Mutating a nanobody against a Paenibacillus nucleotidyltransferase domain-containing protein

Target, a Paenibacillus nucleotidyltransferase domain-containing protein: MQNIFEVAHTLVNHVRANFPEDIALIAYYGSYAQGTAAKRSDLDFFFIPATSDGYRASLQFVLEDISFDFWPISWERAERMAAFEEPQTTIIANCEILYVRSDEDCARFLKLRETTLQMSR

Starting nanobody, numbered sequentially along the chain: EVKLVESGGGLVQPGGSLRLSCAASGSLSSLIIVGWYRQTPGKQRDLVADIVGDDNIKYGDSVKGRFTISRDNTKNTVYLQMNSLKPEDTAVYYCYGLSEEGVRYWGQGTQVTVSS

Predicted complex (target, then binder):
């Protein structure tokens, strides 16, 4: 049985080794981020590509009947989500950050989270 | 939704050429990645070639210099020109796309067989 922290560690190491400048941020969301995960809950991760090459980091697989998804959200889409211009706004507000490329990328994302929280009031 | 349909596979002699086509339903320009993978029985799918955005192309090591990927957005089609074919190129070739929203699309596959 895989746990989310083992998968998270593997994904971050993979990104550091193969995409060192191409991924601005990695986070996970869904039941694991909210503390409601069941034993067979899916493991959902997103990343924000910093370059076009970063999109190649996208992965999806099934291991021991658990689905793993590592998919891109562009900065532009994250901005639209934070502004309630797209569905799935909760991903920005409720995700857990695992990796940032730089302090600037971290600050940029946290500003989007602030925007989401202000809009929800 | 995008549907991807491959064509152009078949039987060819070593040293021969084939051109694969992948027709997209919906807009090909909505896909941030388009490309080709191939699979032999008992193995995982291997990257053959892809395009990210307009002009960021990558080839698998075993096909570099022999295969050429291109796209024609006006025809909504991705091409794979395969030259100097070898028996080890025998595989099912799959068209692949990734949208900017993270949705993945796979074609049904087309068989390429390189045999004398």
């Amino acid at each position: 049985m895989q746990n989310i922290f083992e998968v998270a560690h593997t994904l971050v190491n993979h990104v550091r080794a193969n995409f060192p400048e191409d991924i601005a941020l990695i986070a996970y969301y869904g039941s694991y981020a909210q503390g409601t995960a069941a034993k067979r809950s899916d493991l959902d991760f997103f990343f924000i590509p910093a370059t076009s090459d970063g999109y190649r980091a996208s992965l999806q697989f099934v291991l021991e009947d658990i689905s793993f998804d590592f998919w891109p959200i562009s900065w532009e889409r994250a901005e639209r989500m934070a502004a309630f211009e797209e569905p799935q706004t909760t991903i920005i507000a409720n995700c857990e950050i695992l990796y940032v490329r730089s302090d600037e990328d971290c600050a940029r994302f946290l500003k989007l989270r602030e925007t989401t929280l202000q809009m929800s009031r | 939704e995008v549907k991807l349909v491959e064509s152009g596979g078949g039987l060819v002699q070593p040293g021969g050429s084939l051109r694969l086509s992948c027709a997209a339903s919906g807009s090909l320009s909505s896909l941030i990645i388009v490309g080709w993978y191939r699979q032999t029985p008992g193995k995982q799918r291997d990257l053959v070639a892809d395009i990210v955005g307009d002009d960021n192309i990558k080839y698998g090591d075993s096909v570099k210099g022999r295969f050429t990927i291109s796209r024609d957005n006006t025809k909504n089609t991705v091409y794979l020109q395969m030259n100097s074919l070898k028996p080890e190129d025998t595989a099912v070739y799959y068209c692949y796309g990734l949208s900017e929203e993270g949705v993945r699309y796979w074609g049904q596959g087309t068989q390429v067989t390189v045999s004398s």

All structures and binding effects here were computed, not measured.

1. The first mutant combined I33R in CDR1 with G102N in CDR3. I33 had rested against target Y55, while G102 only grazed target W71 and P72. Per the model, the pair probably impaired recognition severely. No reliable binding pose emerged, though a long, charged arginine may have been a poor substitute for a compact hydrophobic side chain.

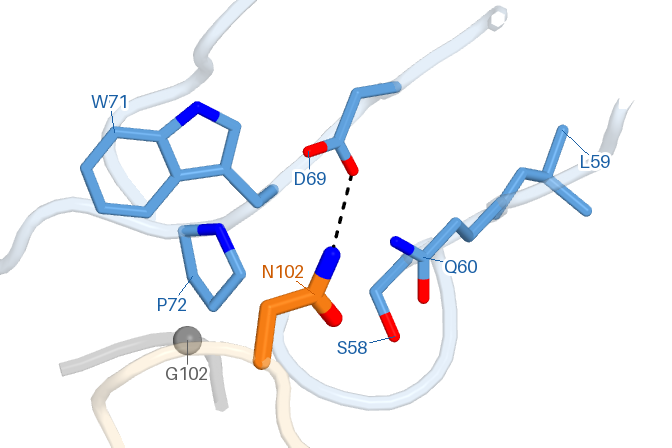
G102N near target W71 and P72, with the old residue gray, the new one orange and target residues blue. Throughout, dashed lines are the polar contacts of just the one model drawn; the discussion ignores those that don't recur across predictions.

2. N56I and K58W both changed CDR2. N56 had hydrogen-bonded to target S52, D53 and R56, and K58 had lain against that arginine. Binding-wise, the mutant was predicted to be badly impaired. I56 kept only a backbone hydrogen bond and W58 hardly reached target R56, so lost polar contacts were a likely cause.

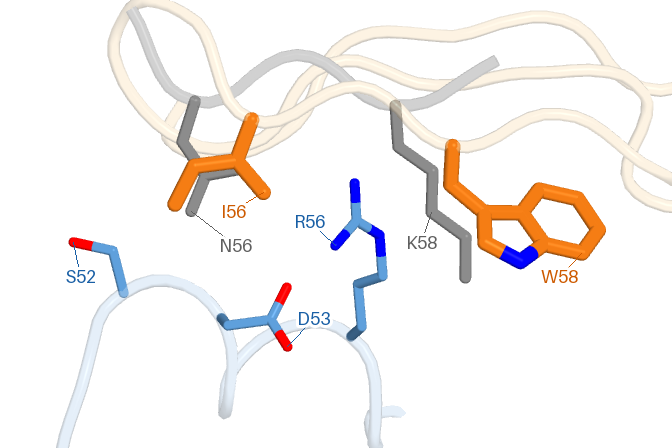
N56I and K58W with target S52, D53 and R56.

3. K58Y replaced the lysine beside target R56, and R104Y replaced a CDR3 arginine that had salt-bridged target D69, contacted Q60, and hydrogen-bonded to S58 and the L59 and F70 backbone. Against the parent, predicted binding was judged far worse. The model could not place this mutant confidently. Tyrosine lacks arginine's charge and presumably could not sustain that network.

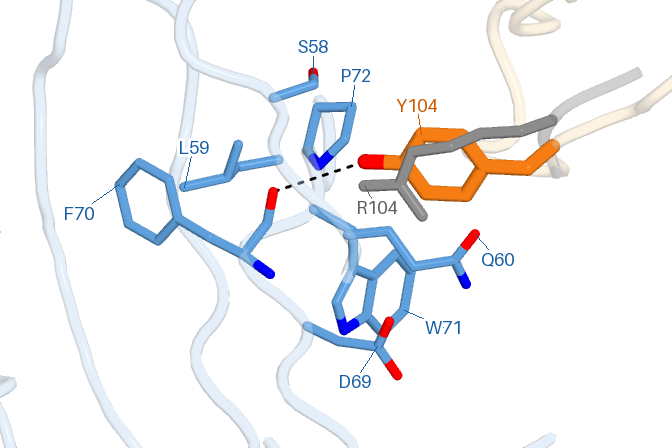
R104Y with target S58, Q60, D69 and F70.

4. I33T altered a contact with target Y55, and N56V altered the hydrogen-bond partner of target S52, D53 and R56. All told, the mutant was expected to bind much more weakly. Its pose was uncertain, but less hydrophobic surface at 33 and no amide at 56 could each have hurt.

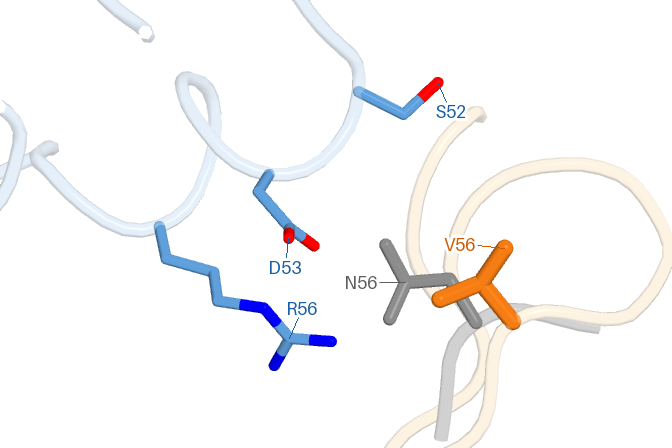
N56V with target S52, D53 and R56.

5. K58T and the CDR3 mutation L98I changed residues that had touched target R56 and P72, respectively. Per the model, they probably impaired recognition. T58 hydrogen-bonded to target R56 and I98 moved onto target Y55. Despite other gains, N56 lost its bond to target S52 and R104 its bond to target F70, leaving no clear explanation.

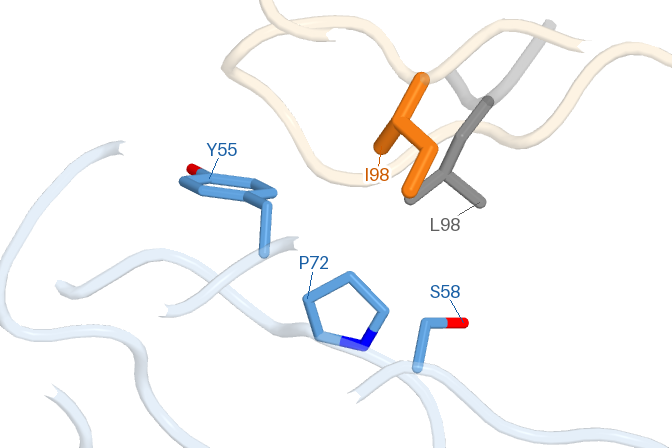
L98I with target Y55, S58 and P72.

6. I32V shortened a CDR1 residue lying on target Y55, while N56I replaced the amide bonded to target S52, D53 and R56. Computed binding was heavily impaired, with no dependable pose. This fitted a need for polarity at 56, although I32V could have contributed.

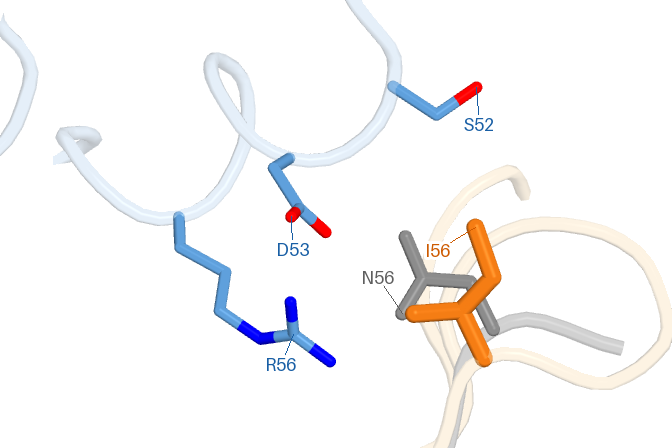
N56I with target S52, D53 and R56.

7. I32G and N56L revisited those contacts with target Y55 and the S52, D53 and R56 patch. The model judged binding far worse than the parent's and settled on no pose. Glycine offers no side chain for packing and leucine's cannot hydrogen-bond, so either may have been costly.

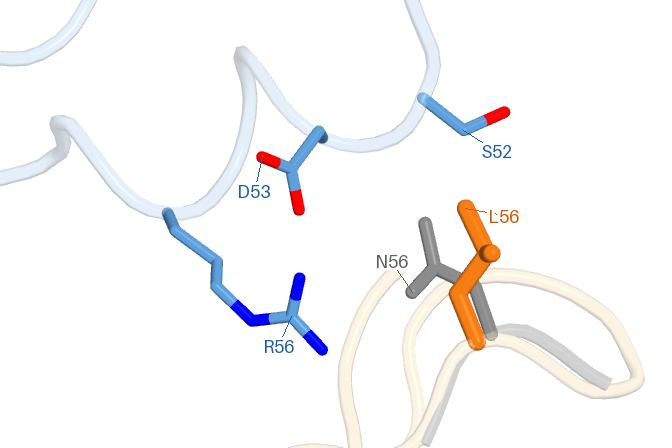
N56L with target S52, D53 and R56.

8. In CDR2, D50E lengthened the acid paired with target R56, and V52A trimmed a contact with target S52 and R56. All told, predicted binding was about the same, and the parent stayed. The pose shifted and A52 made little contact, but E50 held the salt bridge, suggesting that charge mattered more than exact length.

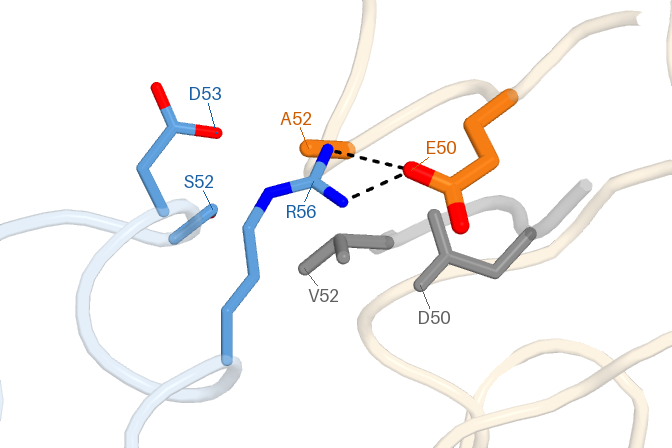
D50E and V52A with target S52, D53 and R56.

9. E101D and G102Y changed CDR3, where E101 had leaned on target R77 and G102 had skimmed target W71 and P72. Per the model, recognition probably suffered. Y102 spread across target D69 through P72, but R104 lost its hydrogen bond to target S58. The ring may have disturbed that arginine.

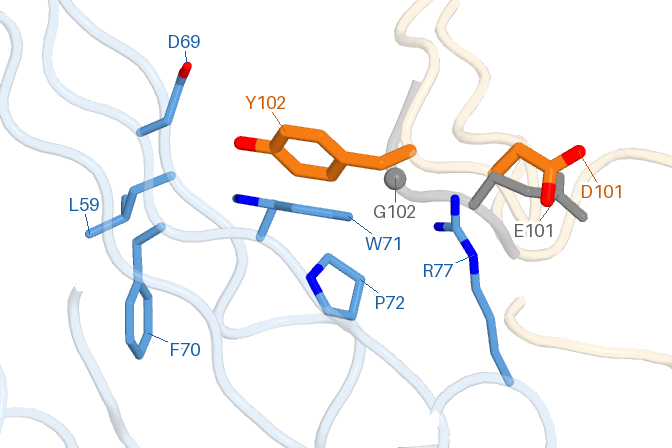
E101D and G102Y with target D69, W71, P72 and R77.

10. V52H enlarged the residue against target S52 and R56, and G102V added a side chain near target W71 and P72. Binding-wise, the modelled mutant was greatly impaired. Without a trustworthy pose, crowding at either site remained only a guess.

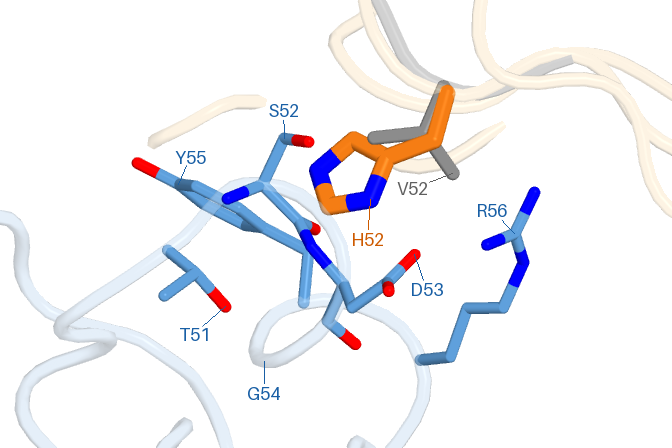
V52H laid onto the parent's pose, with target S52, Y55 and R56.

11. E100K and V103N changed peripheral CDR3 residues: E100 had brushed target P72, and V103 had no lasting contact. Against the parent, predicted binding was judged better, and both mutations were kept. K100 made a backbone hydrogen bond with target Y55, L98 also reached that tyrosine, and E101 salt-bridged target R80. The loop may have settled more favorably, since the lysine formed no salt bridge itself.

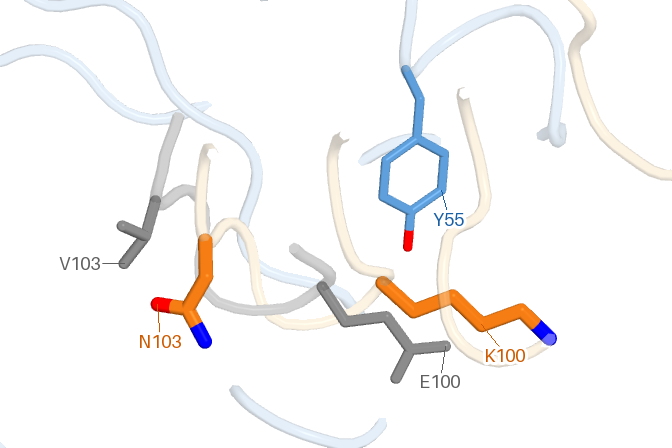
E100K and V103N with target Y55.

12. I32Y and L98Y replaced two residues touching target Y55, with L98 also on target P72. All told, the mutant was expected to bind much more weakly than the new parent. No convincing pose was found, perhaps because two more rings could not fit around that tyrosine.

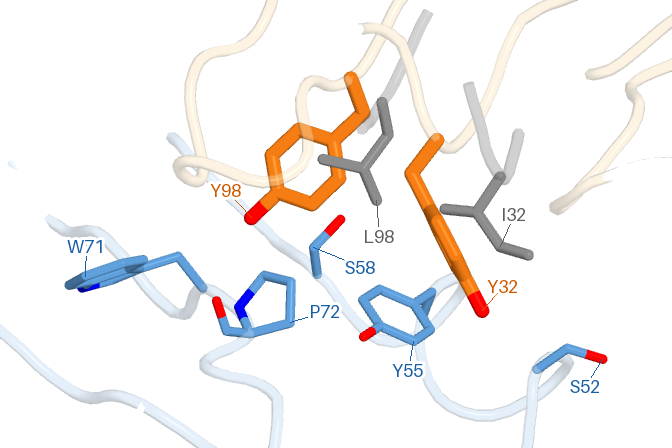
I32Y and L98Y with target Y55 and P72.

13. D50N neutralized the salt-bridge partner of target R56, and N56S shortened the residue bonded to target D53 and R56. Per the model, recognition probably fell sharply. S56 preserved those hydrogen bonds, whereas N50 offered target R56 only a hydrogen bond. That pointed to the missing charge, although D50N was never tested alone.

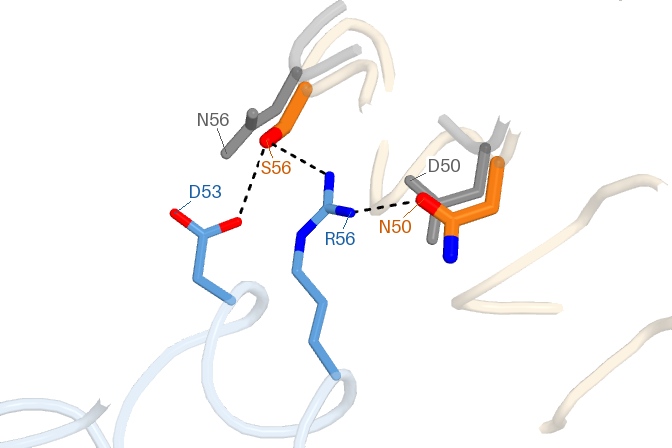
D50N and N56S with target D53 and R56.

14. V52S changed the valine against target S52 and R56, and G102V again replaced the glycine near target W71 and P72. Predicted binding was severely impaired, and the pose was unresolved. G102V was shared with mutant 10, hinting that the loop needed glycine, but both mutants also lost V52.

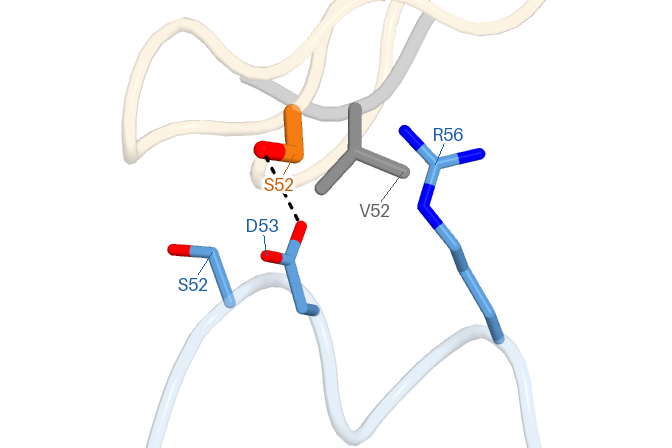
V52S with target S52, D53 and R56.

15. G53D added an acid at a CDR2 position without steady contact, and L98I reshaped the residue on target Y55 and P72. The model judged binding better, making this the parent. Binder D53 hydrogen-bonded to target S52, while I98 made only light contact and R104 shifted toward target W71. The new bond plausibly helped, given that L98I had fared worse alongside K58T.

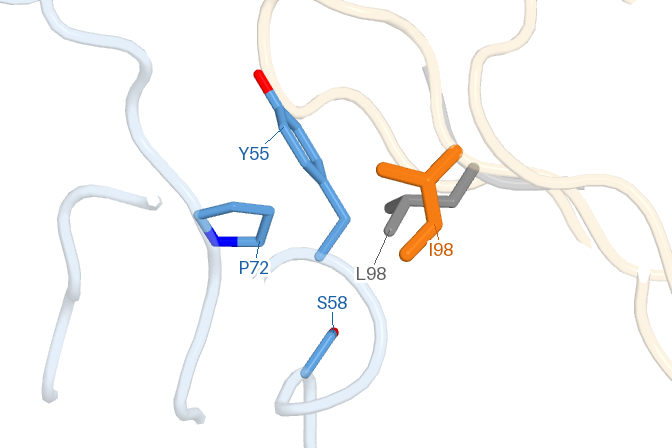
L98I with target Y55, S58 and P72.

16. E101Y and R104H came next. E101 had made a backbone hydrogen bond with target R77, and R104 had engaged target S58, D69 and W71. All told, computed binding was much weaker. Y101 lay against target R77 and H104 against target Q60, but the salt bridge to target D69 and several hydrogen bonds vanished, which likely explained the drop.

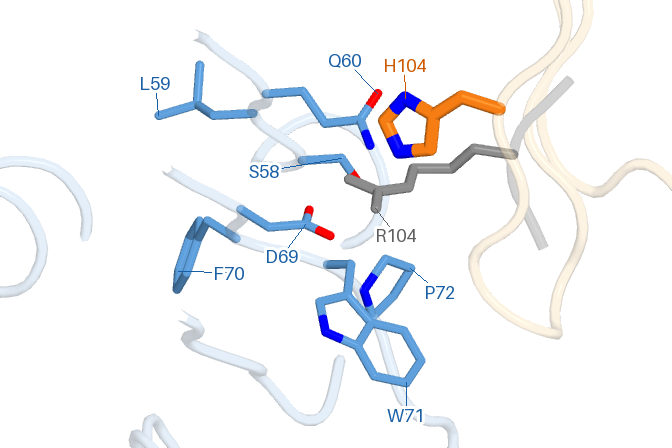
R104H with target S58, Q60, D69 and W71.

17. I33L reshaped the residue on target Y55 and R56, and E101D shortened the acid beside target R77. Per the model, the pair probably enhanced recognition, and both were kept. L33 retained its contacts. D101 touched target R77, salt-bridged R80 and bonded backbone to backbone with S74, despite the nearby negative charge of target E86. Framework Q44 also reached target F61 and V62. Neither mutation could be credited alone, but the result made G102Y the likelier culprit in mutant 9.

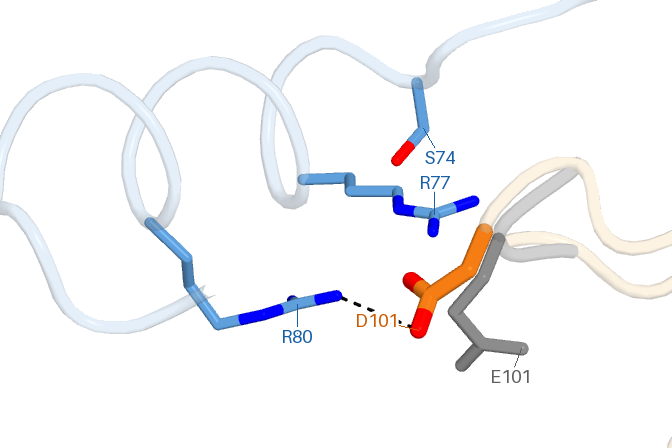
E101D with target S74, R77 and R80.

The best design carried I33L, G53D, L98I, E100K, E101D and V103N. It was predicted to bind far better than the start, with a confidently modelled interface.

Final sequence: EVKLVESGGGLVQPGGSLRLSCAASGSLSSLILVGWYRQTPGKQRDLVADIVDDDNIKYGDSVKGRFTISRDNTKNTVYLQMNSLKPEDTAVYYCYGISKDGNRYWGQGTQVTVSS

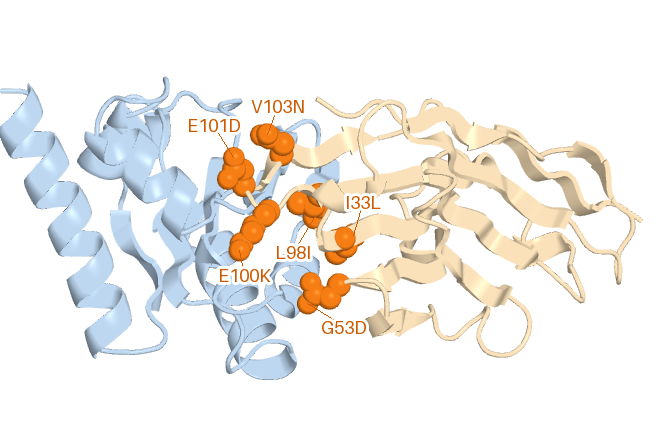
The final complex, with the target pale blue, the binder pale orange and the mutated side chains as orange spheres.

Around target Y55, the predictions favored medium-sized aliphatic side chains at binder positions 32, 33 and 98. For the target's S52, D53 and R56 patch, they favored an acid at binder 50, a small nonpolar residue at 52, and hydrogen-bonding side chains at 53 and 56. In CDR3, they favored arginine at 104 to engage target S58 and D69, an acid at 101 facing target R77 and R80, and glycine at 102, with K100 and N103 helping as a pair.

The changes to avoid, on these predictions, were hydrophobic residues at binder 56, loss of charge at 50 or 104, replacement of K58, tyrosines at 32 and 98, and added bulk at 102. Because every mutant carried two mutations, each single-position preference remained an inference.